# Tuning a helical minibinder against a Tepidicaulis marinus protein

The surface covered by this binder was a patch of short helices and connecting loops on a conserved protein from Tepidicaulis marinus, where exposed tyrosine and leucine side chains lay among serines and charged residues. The binder had 67 residues in three helices.

Target sequence: MGDPMTDQASHDWDRIRILYELKRAGVASFYALDRSHKLPLSTCSKAASIPNTRGERVIAKALGRPPHQIWPSRYDAKGRRLRPQPAENYKQRAEGRHCQIGEAA

Starting binder: DEEEEKLQELFDELMFILYVGLKPEQTKEVEELIEEAESLAKKLGDKYAEQYIKEVKKLFKKRKKKS

Predicted complex (target, then binder):
Amino acid sequence: MGDPMTDQASHDWDRIRILYELKRAGVASFYALDRSHKLPLSTCSKAASIPNTRGERVIAKALGRPPHQIWPSRYDAKGRRLRPQPAENYKQRAEGRHCQIGEAA
Amino acid sequence: DEEEEKLQELFDELMFILYVGLKPEQTKEVEELIEEAESLAKKLGDKYAEQYIKEVKKLFKKRKKKS
């Protein structure tokens, strides 16, 4: 019996929720997924926080769920991944935005 | 076993801090977590983990520069 609640209201699972569900499925860590699937380093850890196609697929398969149940904001209503991703999906904590250094204009 | 679990937790925590957004006040915390991870990886003789630490350090340096 898995988690009785799946967020259908376009609320992405946060990192803690994803990791909790991975551990319930027998996966110890995001690191373990990267290592066992021979992925580039930090792929699954990254996908838990920002859009990353490869990591999303691996995590979703490990959880036995379609990716749009985990990250509704990254997919359309039919479960297709958005292209391009909304800029909001790259906002994490904030200040010093990762690509926002200096005055381009 | 216990040490391997701890190392995995350290790596997940480090990547969370570094990808989500390193705050200036977390710099010392990240340095301490990296030192602990290095000690565990060396003790375990885990070459993959040692390589992972090198990537963590590179990311840390880049994030300090952006913050």

All structures and binding effects here are a model's predictions, not measurements. Each candidate added binder mutations to the best design so far and was compared with it.

## 1. V20A/V56A

Binder V20, in helix 1, rested against target R93, while V56, in helix 3, had no lasting target contact. Our calculations indicated that V20A/V56A favored complex formation, and both mutations were kept.

Neither alanine held a contact, but the binder shifted and its Y52 gained a hydrogen bond to target D34. Smaller side chains may have let it settle differently.

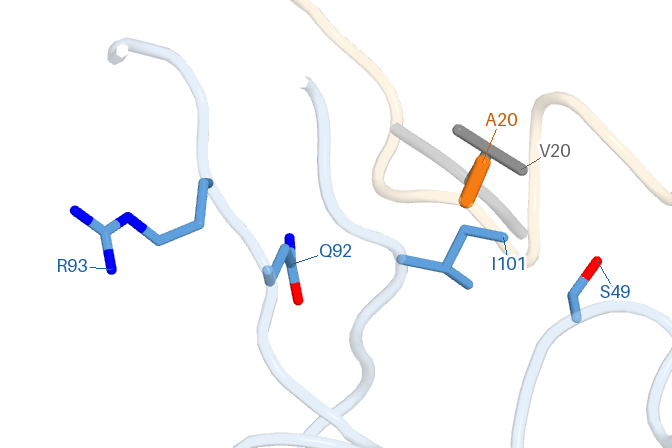
V20A near target Q92 and R93, with the old side chain gray, the new one orange and target residues blue. Throughout, dashed lines are the polar contacts of just the one model drawn; only those that persist from model to model count as bonds in the text.

## 2. D12L/Y19K/R63L

Binder D12 hydrogen-bonded to the backbone of target F30 and Y31. Y19 hydrogen-bonded to target S42 and leaned on K46, while R63 had no steady partner. Under D12L/Y19K/R63L, the predicted interface became far weaker, and the set was dropped.

No reliable binding arrangement emerged. Leucine cannot replace aspartate's side-chain hydrogen bonds, and lysine might repel target K46, so either could have contributed.

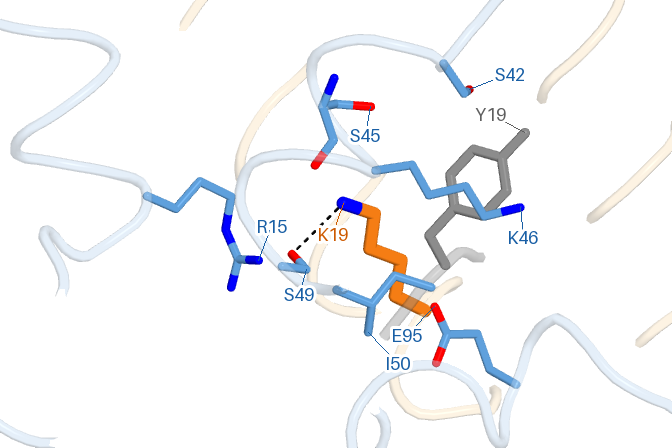
Y19K near target S42, S45 and K46.

## 3. Q8T/A20R

Binder Q8 lay against target S29 and Y31, hydrogen-bonding to the serine, and A20 made no steady contact. In this binder, Q8T/A20R sharply reduced predicted binding and was discarded.

T8 kept only target Y31, and R20 grazed Q92 and A94. A branched threonine or a long arginine may have fitted poorly.

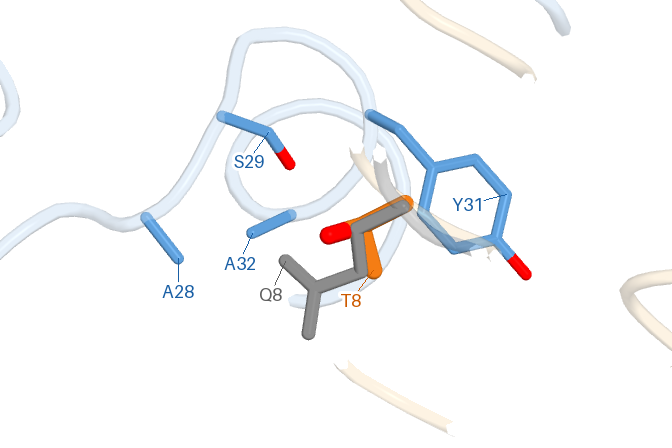
Q8T beside target S29 and Y31.

## 4. Y19T/R63E/K66M

Binder Y19 engaged target S42 and K46, whereas R63 and K66, late in helix 3, had no regular partners. The binder with Y19T/R63E/K66M roughly matched the best design so far in predicted binding and was not adopted.

T19 still touched target K46 but lost the S42 hydrogen bond, and binder Y52 lost its bond to target D34. Apparently neither bond was indispensable here.

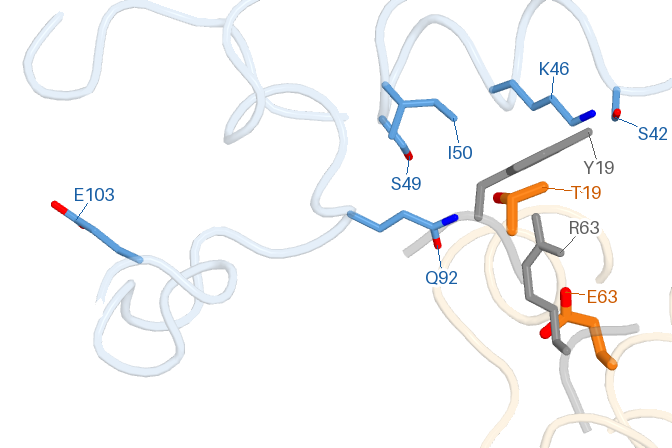
Y19T and R63E, with target S42, K46 and E103.

## 5. L33Y/R63S

Neither binder L33, in helix 2, nor R63 touched the target consistently. If tested, L33Y/R63S would be expected to come out ahead of the best design so far, so it was carried forward.

The new residues formed no steady contacts either, leaving the gain unexplained by the interface.

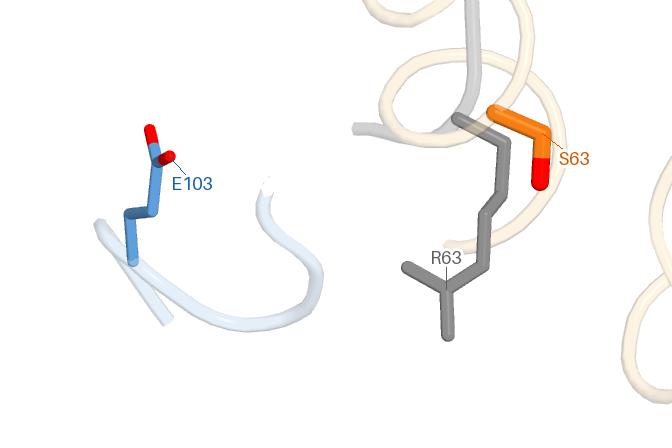
R63S near target E103.

## 6. Q8G/Y19N

Binder Q8 and Y19, far apart along helix 1, hydrogen-bonded to target S29 and S42, respectively. The Q8G/Y19N variant was predicted to be a stronger binder and became the best design so far.

G8 only brushed target S29 and Y31, while N19 preserved the S42 bond and K46 contact. The binder moved: its E5 reached target A28, its L10 met target I101, and its E9 formed a salt bridge with target K23, although its Y52 lost target D34. Reduced bulk plausibly allowed helix 1 to reseat.

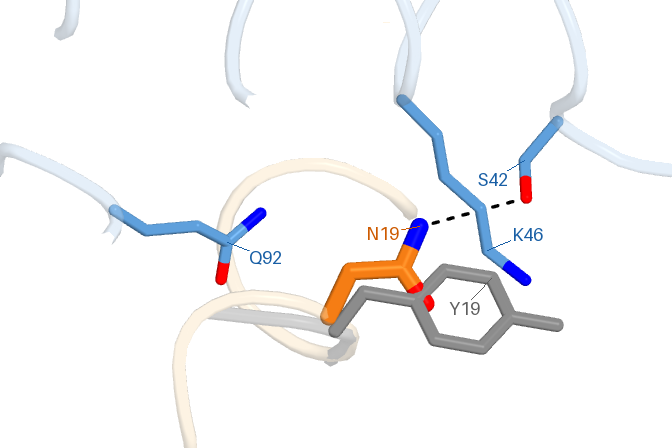
Y19N near target S42 and K46, with the old binder overlaid on the new pose.

## 7. G8V/F16W

Binder G8 skimmed target S29 and Y31, and F16 lay against target R15, A94 and R97. Our calculations indicated that G8V/F16W strongly disfavored complex formation, and it was rejected.

V8 pressed on target S29 and Y31, and W16 on R15, S49 and A94, but binder E5 and L10 lost their contacts. The added bulk may have propped helix 1 away.

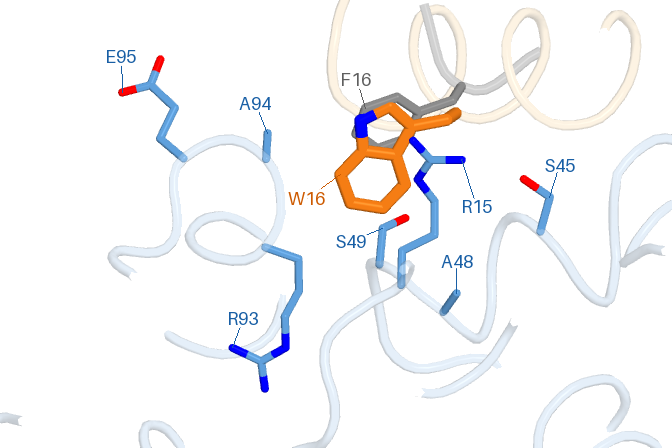
F16W among target R15, S49 and A94.

## 8. D1S/M15V/Y48F

Binder D1, at the N-terminus, had no steady partner. M15 sat on target L41 and S42, and Y48, in helix 3, on target Y31 and R35. With D1S/M15V/Y48F, the modelled interface grew stronger, and all three were kept.

V15 retained methionine's partners, while F48 added target D34 and K38. Binder Y52 regained its bond to target D34 and L59 reached target L41, though binder E13 lost a salt bridge to target R15. Shedding the hydroxyl at 48 may have let helix 3 nestle closer, but no candidate isolated that change.

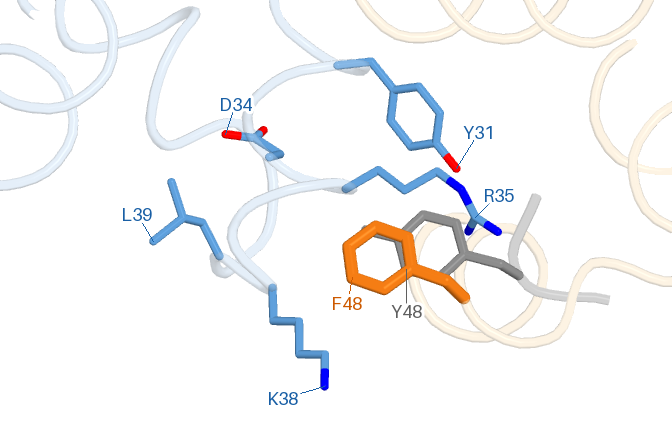
Y48F against target Y31, D34, R35 and K38.

## 9. E29L/K47E

Binder E29, in helix 2, and K47, in helix 3, had no lasting target contacts. E29L/K47E did not appreciably alter predicted binding and was left behind.

Neither replacement engaged the target, which probably explains the tolerance.

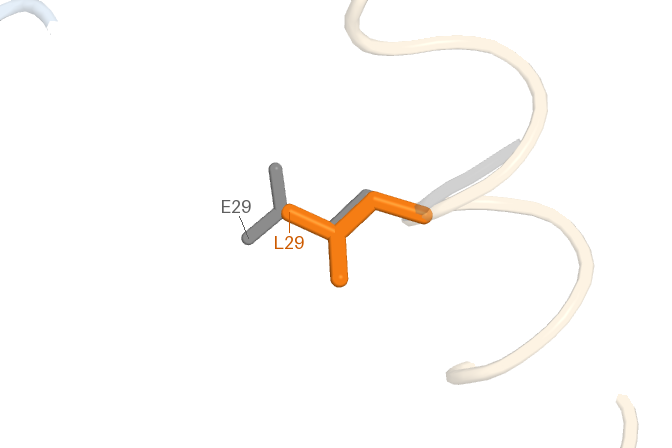
E29L, with the old binder overlaid on the new pose and no target residue close enough to draw.

## 10. A20V/A49L

Binder A20 grazed target Q92, and A49, in helix 3, grazed target Y31 and R35. The binder with A20V/A49L underperformed the best design so far in the predictions and was dropped.

V20 met target A94, L49 met target Y31, and binder E4 gained a salt bridge to target R35. These extra contacts do not explain the decline, though larger residues at 20 had also accompanied the poorer result in candidate 3.

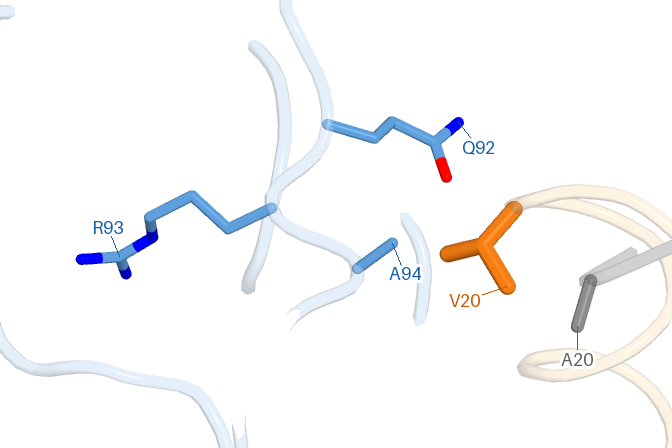
A20V near target Q92, R93 and A94.

## 11. E32R/F60Y

Binder E32, in helix 2, and F60, in helix 3, lacked steady target partners. In a test, E32R/F60Y would be expected to finish about level with the best design so far, which stayed unchanged.

Both positions remained unengaged, so even a charge reversal seemed to matter little.

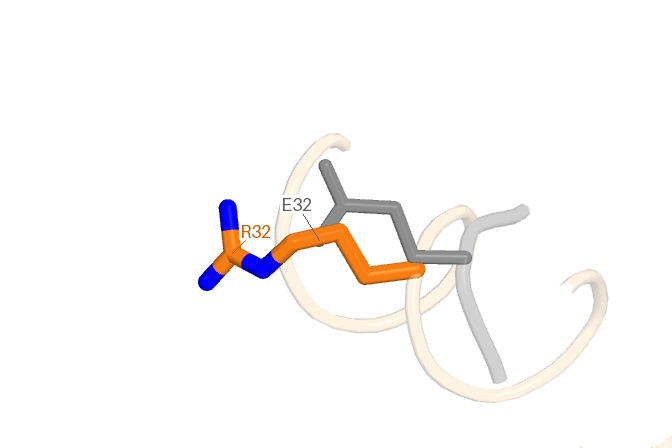
E32R, with no target residue close enough to draw.

## 12. E9L/F11Y

Binder E9 formed the salt bridge with target K23, and F11 rested on target Y31. The E9L/F11Y variant was a far weaker binder in the model and was discarded.

L9 only brushed target K23. Y11 touched target Y31 and L41, while binder F48 lost target Y31, D34 and K38. The missing charge pair and disturbed aromatic packing probably outweighed new polar contacts elsewhere.

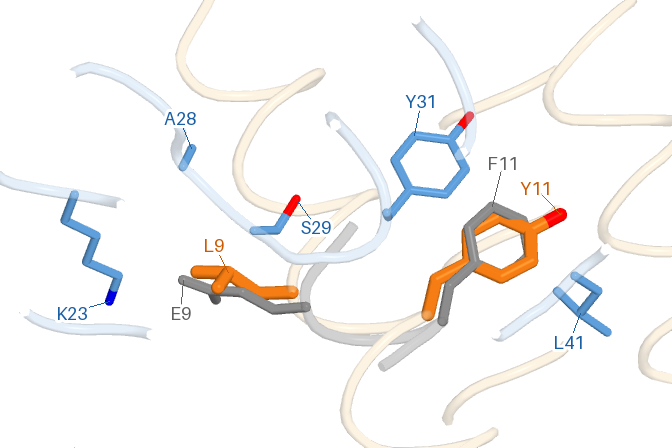
E9L and F11Y near target K23, Y31 and L41.

## 13. V15L/Y52I

Binder V15 touched target L41 and S42. Y52 packed against target Y31, D34 and L41, hydrogen-bonding to D34 and the S42 backbone. Calculations indicated that V15L/Y52I disfavored complex formation, so it was not kept.

The binder shifted, leaving L15 on target L41 and I52 on Y31 and L41. Isoleucine lacks tyrosine's ring and hydroxyl, a plausible cost on this partly polar surface.

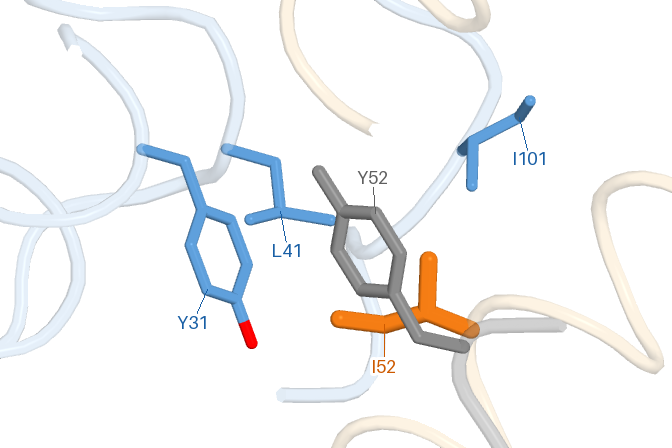
Y52I near target Y31 and L41, with the old binder overlaid on the new pose.

## 14. G8S/F11A

Binder G8 lightly touched target S29 and Y31, and F11 leaned on that same tyrosine. Under G8S/F11A, the predicted interface weakened, and the pair was dropped.

Both new residues touched target Y31, but binder E5 lost target A28. Alanine probably covered less of the tyrosine, and serine may have crowded position 8.

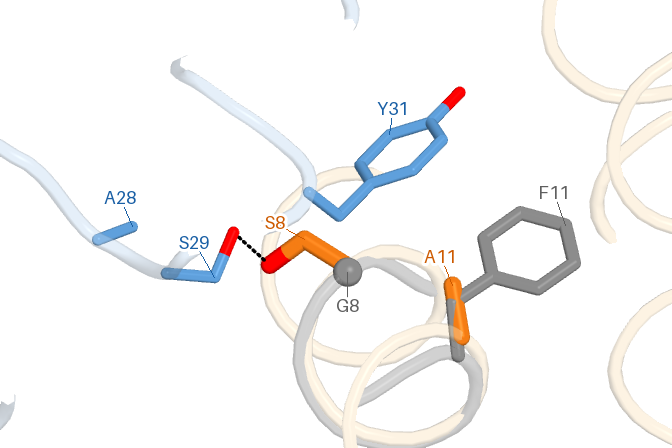
G8S and F11A near target S29 and Y31, with the old binder overlaid on the new pose.

## 15. E35R/E55K/L59V

Binder E55 and L59, in helix 3, both touched target L41, while E35, in helix 2, had no steady partner. E35R/E55K/L59V reduced predicted binding and was rejected.

None of the replacements held a contact. The binder moved, its V15 left target L41, and its N19 left target S42 and K46. Uncovering the hydrophobic leucine likely hurt, and added positive charge may have suited this basic surface poorly.

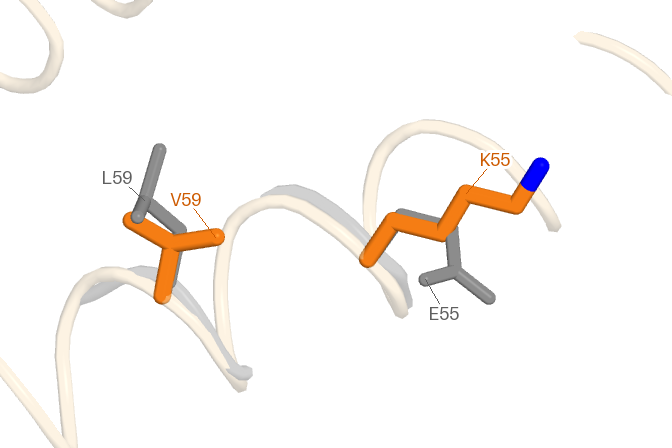
E55K and L59V, with the old binder overlaid on the new pose and no target residue close enough to draw.

## 16. F11S/A56L

Binder F11 rested on target Y31, and A56 just reached target L41. The binder with F11S/A56L was predicted to underperform the best design so far and was not adopted.

S11 touched target Y31 and L56 pressed on L41, but binder V15 and N19 lost their contacts with target L41, S42 and K46. The leucine may have acted as a wedge, while serine offered little hydrophobic surface.

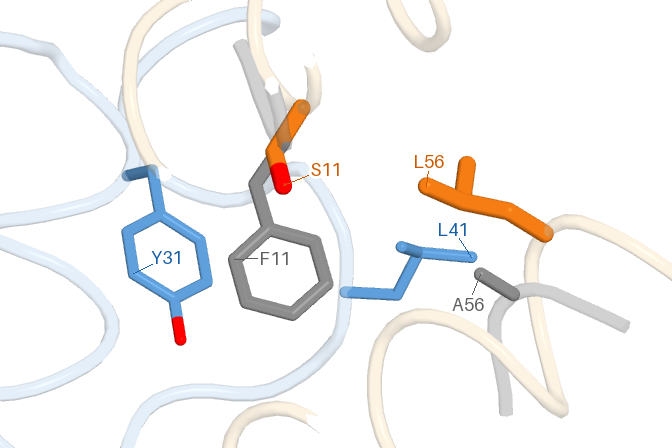
F11S and A56L beside target Y31 and L41.

## What this target wants

Candidate 8 was best overall, combining D1S/Q8G/M15V/Y19N/V20A/L33Y/Y48F/V56A/R63S. Its predicted binding was far better than the starting binder's, with a confidently modelled interface.

Final binder: SEEEEKLGELFDELVFILNAGLKPEQTKEVEEYIEEAESLAKKLGDKFAEQYIKEAKKLFKKSKKKS

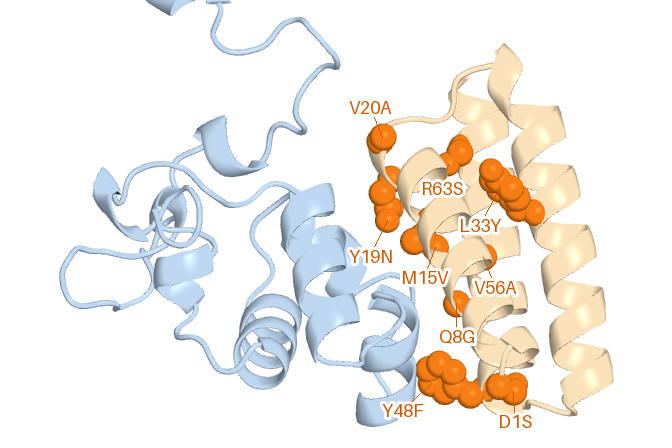
The final complex, with the target pale blue, the binder pale orange and side chains that differ from the start as orange spheres.

The predictions favored hydrophobic cover for target Y31 and L41, supplied by binder F11, V15, F48, Y52 and L59, with E55 alongside and F16 against target R15. Around that core they favored well-placed polar groups: binder E9 for target K23, D12 for the target F30 and Y31 backbone, N19 for target S42, D46 for target R35, and the Y52 hydroxyl for target D34.

They also favored glycine at binder position 8 and alanine at 20 and 56. Because mutations always came in groups, these individual preferences remain inferences. The predictions argued against enlarging those small residues, replacing binder F11 or Y52, removing the acids at 9 and 12, or uncovering target L41.